The target is the ribosomal subunit interface protein from Oceanimonas.

Target sequence: MSIAITSHVIDITPAIRERIESRFEKLNRRQIALITPHVVIQKEGLNYQVEASAGLPGETLFAQAEDENLYAAINDLGQKLERQLTRYAEKPLAQRSQTAQPVAEQEEE

Starting minibinder: QDVELSPRERRAFRAFRRMLRSGGLGGPRPHIYFQRFYALRDRLRRRAKTEADRELLREIKRLLRRAAERADAD

Predicted complex (target, then binder):
Amino acid sequence: MSIAITSHVIDITPAIRERIESRFEKLNRRQIALITPHVVIQKEGLNYQVEASAGLPGETLFAQAEDENLYAAINDLGQKLERQLTRYAEKPLAQRSQTAQPVAEQEEE
Amino acid sequence: QDVELSPRERRAFRAFRRMLRSGGLGGPRPHIYFQRFYALRDRLRRRAKTEADRELLREIKRLLRRAAERADAD
Repeated sequence: MSIAITSHVIDITPAIRERIESRFEKLNRRQIALITPHVVIQKEGLNYQVEASAGLPGETLFAQAEDENLYAAINDLGQKLERQLTRYAEKPLAQRSQTAQPVAEQEEE
Repeated sequence: QDVELSPRERRAFRAFRRMLRSGGLGGPRPHIYFQRFYALRDRLRRRAKTEADRELLREIKRLLRRAAERADAD
């Protein structure tokens, strides 16, 4: 899984990347395709602020978390994403799938 | 001293704001607006040298926080 990670405050070490990837691998277990997952790390004062977005069919996952400990913030972020994905997965399939028109050869009007 | 947004960036900003005002993160392809919004925020963060830049950056941060709160509350 390819995850874009942007940091405005620290270098992204292999350990940090692995922690982020681990949280997203848990999401991936539901076998719902995540579109362009992206994580941003910032710091304001003593807190690391982390945020994530990923596209879903008909919806977007988006969460933010903060903590003085970066790994704690990443773990909290992952829990929020998991909760959002669980709610998405529990919706009736017709509602979470895009409501595309039936196949039409051409659109004229 | 104003932030010079490209026409594409201005459309993305307006579309994202409209999306949030109309009920949040649902609907077709809302994610593409996040990617454009992230690019704008990153540019402003790197260039935040005027009060206009800082004001726009604060508004973007506020909009994203509201979106995260709505997503987390539901």

Every structure and binding outcome here comes from computation, and nothing has been measured.

## Round 1: R66E

Does R66E gain or lose affinity for the target compared with the baseline, our starting design?

Prediction: Neither; affinity is about the same. Binder position 66, in helix 3, makes no lasting contact with either charge. The binder shifts, losing P30's packing against target E59 and H31's backbone hydrogen bond to target T60, at no evident cost. The baseline stays.

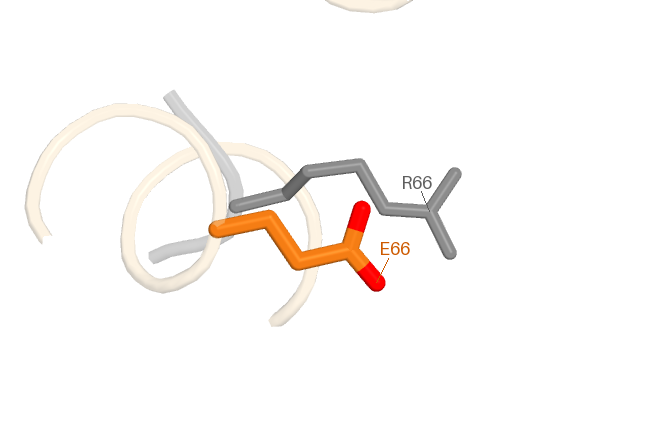
R66E, with no target residue near enough to draw; close-ups show old side chains in gray, new ones in orange and target residues in blue. Throughout, dashed lines are the polar contacts of just the one model drawn; the text goes by what most predictions agree on, which may be fewer bonds.

## Round 2: F34E/Y38W/D72H/D74E

Would ordering F34E/Y38W/D72H/D74E give us a better binder?

Prediction: No, a far worse one, with no reliable placement on the target. In baseline helix 2, F34 rests on target T60 and F62, while Y38 lies against target H38, E51 and S53. The binder's D72 pairs with target R83, and D74 makes a backbone hydrogen bond to target R87. Burying a charge at 34 is a plausible culprit, but the changes cannot be separated. We keep none.

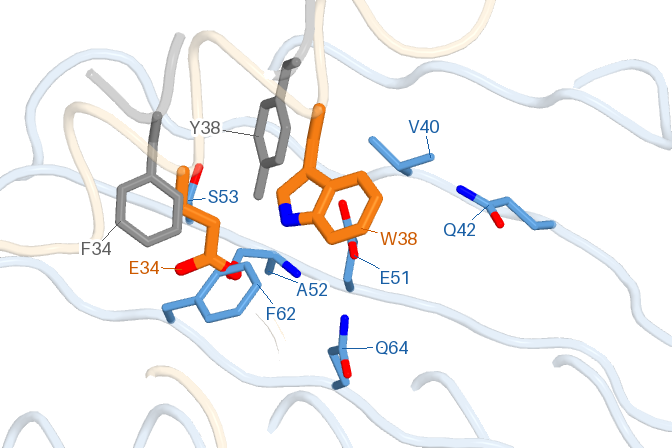
Y38W and F34E laid onto the earlier pose, near target V40, E51, S53 and F62.

## Round 3: H31N/R45F/A68V/D74A

Would H31N/R45F/A68V/D74A tighten or loosen the grip on the target?

Prediction: Loosen it greatly, leaving no trustworthy complex. In baseline helix 2, H31 touches target I35 and G55, and R45 hydrogen-bonds to target H8. In helix 3, A68 sits against target F62 and Q64. Asparagine may fill too little space and valine too much, while the effect on terminal residue 74's bond to target R87 is unknown. The baseline stands.

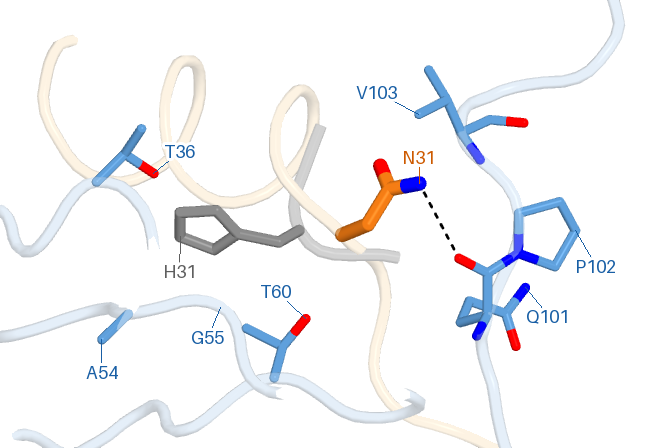
H31N, with target T36, A54, G55 and T60.

## Round 4: R45Q/L64M

Does R45Q/L64M gain or lose affinity?

Prediction: It gains affinity. In binder helix 2, Q45 gives up arginine's hydrogen bond to target H8 and only grazes target H8 and Q42. In helix 3, M64 lies against target F62 as leucine did, while binder P30 loses touch with target E59. Flexible methionine may fit the ring better, but the contacts do not explain the gain. Both changes enter the baseline.

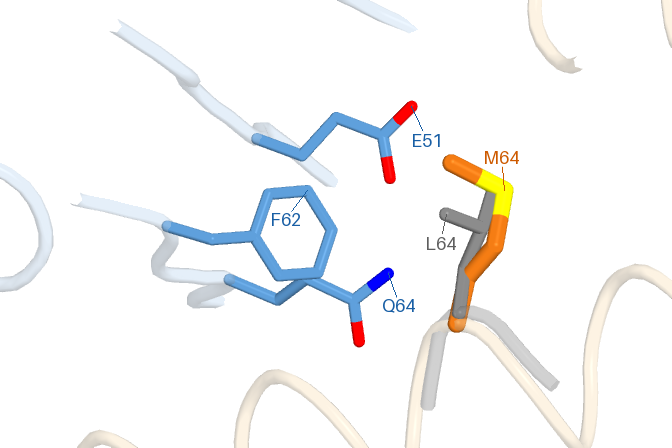
L64M, with target E51, F62 and Q64.

## Round 5: F34Y/R65N/A67V/A71G

Would F34Y/R65N/A67V/A71G be a better binder to order?

Prediction: No, a much worse one, which finds no convincing position. Baseline F34 covers target S53, T60 and F62, where an added hydroxyl might not fit. In binder helix 3, R65 brushes target Q64, A67 meets target F62, and A71 makes a backbone hydrogen bond to target R87. Valine and glycine both favor helices less than alanine, so several causes are possible. All four are dropped.

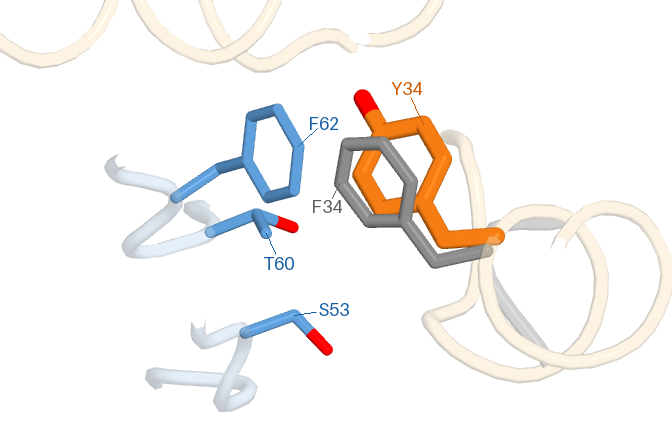
F34Y laid onto the earlier pose, with target S53, T60 and F62.

## Round 6: D42E/R65F/A71D/D74E

Would D42E/R65F/A71D/D74E tighten or loosen the grip?

Prediction: Loosen it sharply, and no dependable complex emerges. Baseline D42, in helix 2, rests on target H8, and R65 only skims target Q64. The binder's A71 and D74 both meet target R87. Acids near an arginine sound attractive, but charge pairing also needs room and the right geometry. With no single change isolated, we keep the baseline.

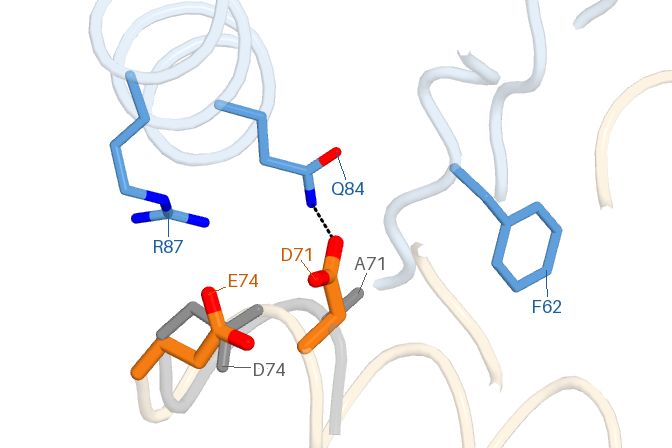
A71D and D74E, with target F62, Q84 and R87.

## Round 7: G27A/M64F

Does affinity rise or fall with G27A/M64F?

Prediction: It rises. In the binder's loop, G27 had a faint contact with target G58, and A27 has no persistent partner. F64 keeps the helix 3 contact with target F62, while binder D72 loses a salt bridge to target K80. Two aromatic rings may pack well together, though alanine could also help by stiffening the loop. Both changes carry forward.

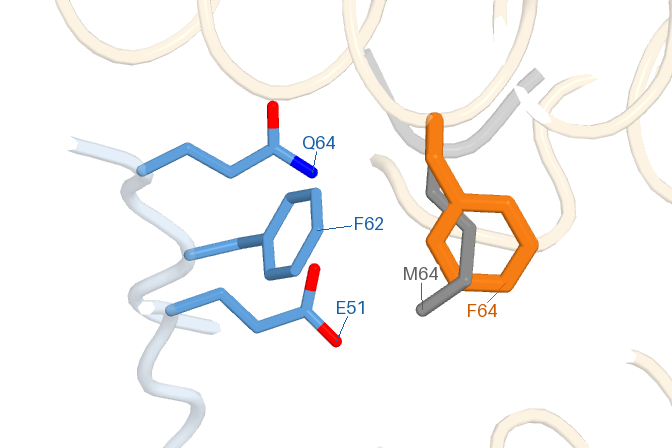
M64F, with target E51, F62 and Q64.

## Round 8: Q45I

Would ordering Q45I improve on the binder we have?

Prediction: No, it is a worse binder. Q45, in binder helix 2, has no stable contact in the current baseline, whereas I45 presses against target H8 and the pose moves. An added contact need not help: a branched, greasy side chain may suit this polar edge poorly, or nudge the rest out of place. Q45 stays.

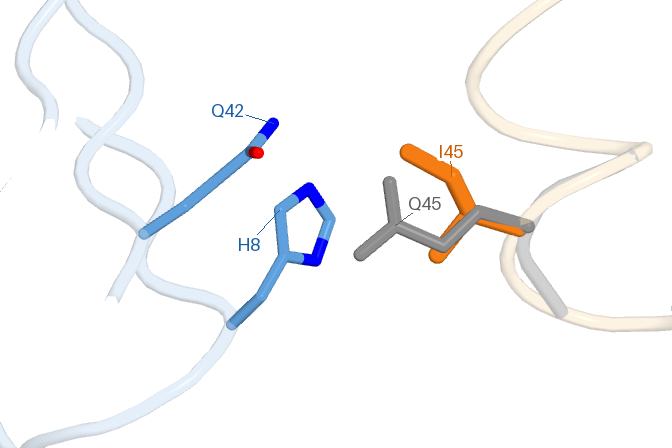
Q45I, with the old binder laid onto the new pose beside target H8 and Q42.

## Round 9: Q35L/Y38F

Would Q35L/Y38F tighten or loosen the hold?

Prediction: Loosen it considerably. In binder helix 2, Q35 hardly reaches target H38, while L35 contacts target T36 and H38. Replacing binder Y38 with phenylalanine removes the hydrogen bond to target S53; the ring leaves target H38 and V40 and lies on E51, S53 and F62. Binder F34 also loses target S53. The ring may be poorly seated in this setting. The baseline is unchanged.

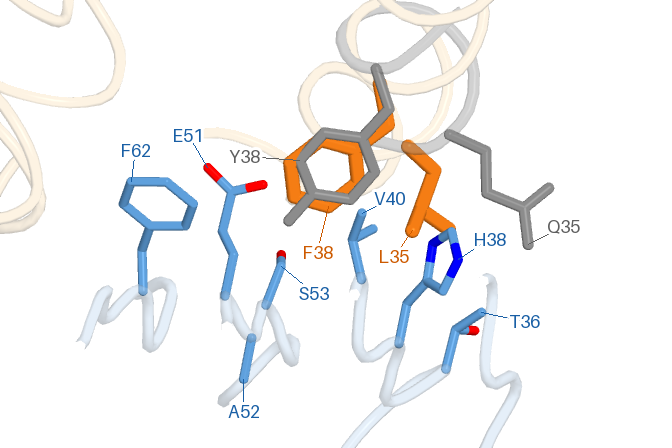
Y38F and Q35L, with target T36, H38, V40, E51, S53 and F62.

## Round 10: P30A/Q35L/Y38F/D74Q

Does P30A/Q35L/Y38F/D74Q gain or lose affinity?

Prediction: It gains affinity. Binder F38 now spans target H38, V40, E51, S53 and F62, and L35 rests on target H38. Early in helix 2, A30 reaches target T60, where proline had no regular contact. Terminal Q74 keeps the backbone bond to target R87 and adds packing.

Elsewhere, binder L25 forms a backbone-to-backbone hydrogen bond with target T60 and packs against it, and binder H31 hydrogen-bonds to target S53, perhaps replacing the tyrosine's bond. The difference from round 9 lies in P30A, D74Q or both; removing proline may let the helix and preceding loop settle. All four join the baseline.

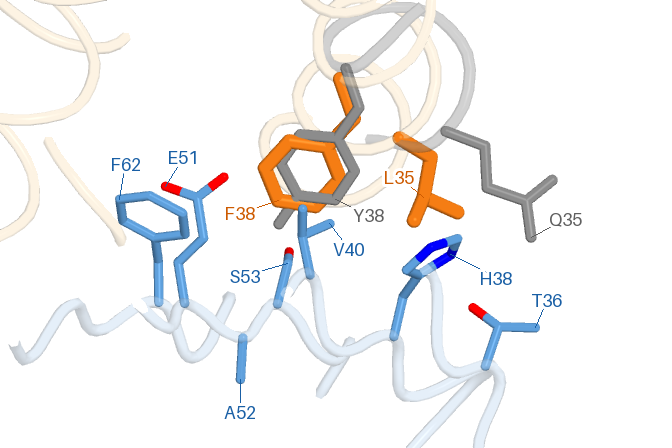
Y38F and Q35L in the round 10 variant, with target T36, H38, V40, E51, S53 and F62.

## Round 11: R41M/F64V

Would ordering R41M/F64V get us a better binder?

Prediction: No, a far worse one, with no credible binding arrangement. Methionine cannot make the salt bridge from R41, in binder helix 2, to target E51. In helix 3, valine is shorter than the leucine, methionine and phenylalanine that all reach target F62. Either loss could be responsible, and we retain both baseline residues.

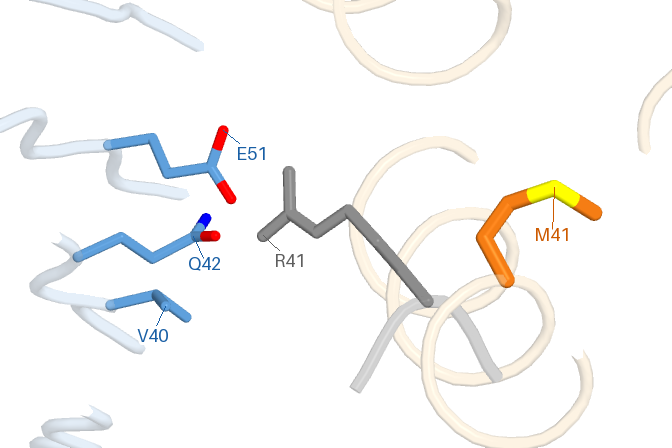
R41M laid onto the earlier pose, with target V40, Q42 and E51.

## Round 12: M19L/P28T/A52Q

Would M19L/P28T/A52Q tighten or loosen the grip?

Prediction: Tighten it. Binder positions 19, in helix 1, and 52, in helix 3, stay clear of the target before and after. At the start of helix 2, T28 keeps the backbone bond to target T60 and trades proline's packing on target G58 for hydrogen bonds to the backbone of target L56 and G58. Its hydroxyl is the likeliest explanation, though it is not tested alone. All three are adopted.

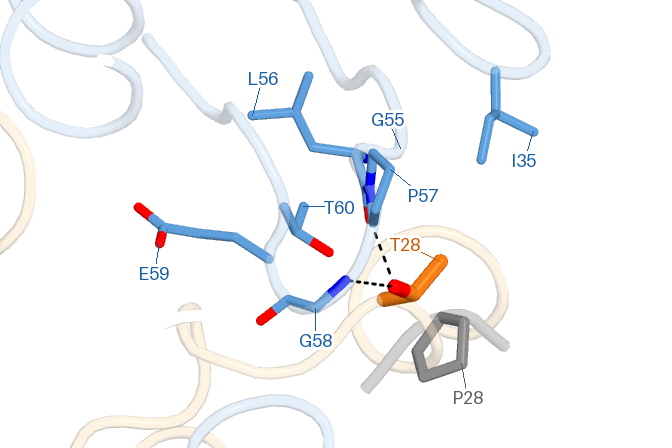
P28T, with target L56, P57, G58, E59 and T60.

## Round 13: R18Y/A68M

Does R18Y/A68M gain or lose affinity?

Prediction: It loses a great deal, and its placement becomes uncertain. Baseline R18, in helix 1, has no consistent target partner, but A68, in helix 3, nestles against target F62, A63 and Q64. Methionine may be too bulky there, as valine may have been in round 3, although neither change comes alone. The baseline holds.

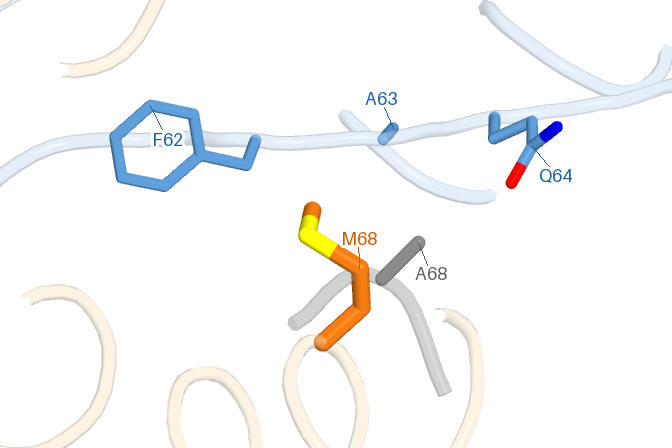
A68M, with target F62, A63 and Q64.

## Round 14: A15M/K61M

Would we get a better binder by ordering A15M/K61M?

Prediction: No, a much worse one, without a reliable pose. Methionine at binder position 61, in helix 3, removes the charge that pairs with target E44. A15, in binder helix 1, does not engage the target, but enlarging it could disturb the binder's own fold. We cannot tell which matters more, and keep neither.

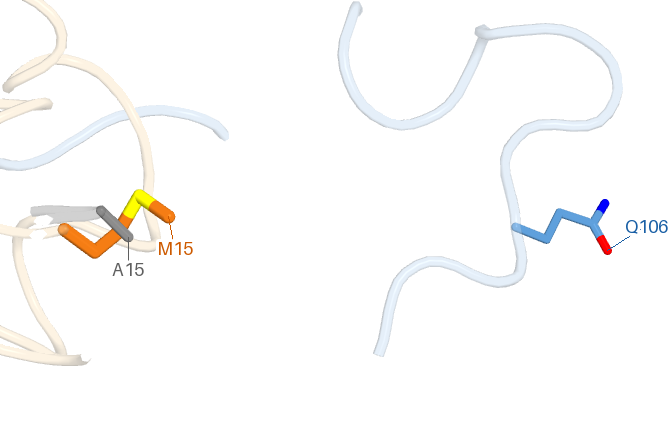
A15M, with target Q106.

## Round 15: T28P/D42E

Would T28P/D42E make the grip tighter or looser?

Prediction: Much looser. Proline at binder position 28 loses the hydrogen bonds to target L56, G58 and T60, and the longer E42 still touches target H8 but no longer hydrogen-bonds to it. Nearby, binder A30 leaves target T60, and binder H31 loses bonds to target T36 and A54. New contacts from binder L35 to target T36 and binder Q45 to target H8 evidently do not compensate. T28 and D42 stay.

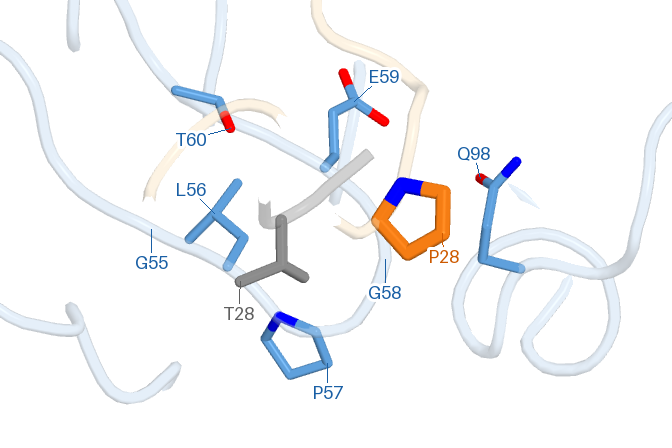
T28P, with target G55, L56, P57, G58, E59 and T60.

## Round 16: P7A

Does P7A gain or lose affinity compared with the baseline?

Prediction: It gains affinity. Neither residue at binder position 7, in helix 1, holds a contact with the target, so the contacts offer no explanation. An indirect effect on the helix is possible. The change is kept.

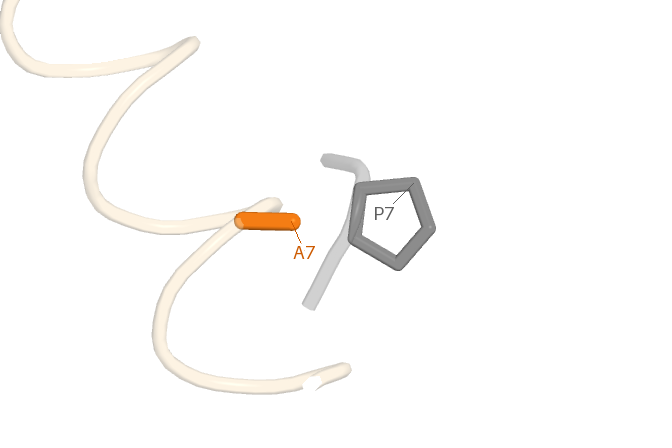
P7A, with the old binder laid onto the new pose and no target residue within drawing range.

## What the predictions favor

The round 16 design is the best overall, predicted to bind far better than the start, with a confidently modelled interface. It carries P7A/M19L/G27A/P28T/P30A/Q35L/Y38F/R45Q/A52Q/L64F/D74Q.

Final sequence: QDVELSARERRAFRAFRRLLRSGGLGATRAHIYFLRFFALRDRLQRRAKTEQDRELLREIKRLFRRAAERADAQ

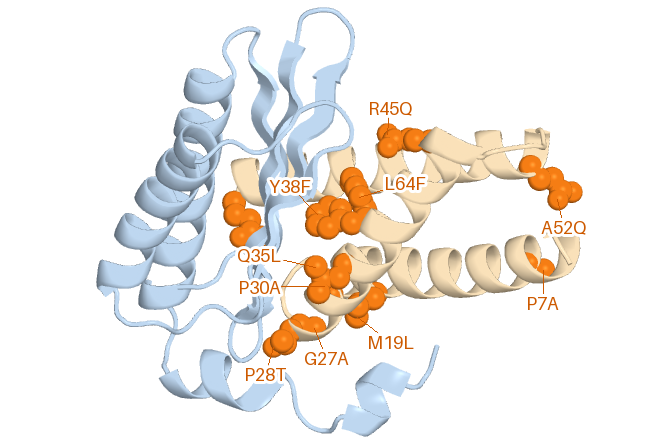
The final complex, with the target pale blue, the binder pale orange and side chains that differ from the start as orange spheres.

The predictions favor hydrophobic cover over the target's strands, especially around F62. Binder F34, F38 and F64 supply aromatic rings, L25 and L35 add aliphatic packing, and A67 and A68 allow close approach. The L35/F38 pair is favored only alongside A30/Q74.

The target's stretch from S53 to T60 calls for hydrogen-bonding partners: the binder's L25 backbone, a small hydroxyl at T28, and H31, with alanine beside it at 30. Around the rim, the models favor polar residues, with binder R41 at target E51, D42 at H8, Q45 at Q42, D72 at K80 and Q74 at R87.

The clearest thing to avoid is isoleucine at binder position 45. Burying charge at 34, enlarging 67 or 68, shortening 64, lengthening 42, restoring proline at 28 and neutralizing 41 or 61 also look unfavorable, but each of these warnings rests on variants with several changes at once.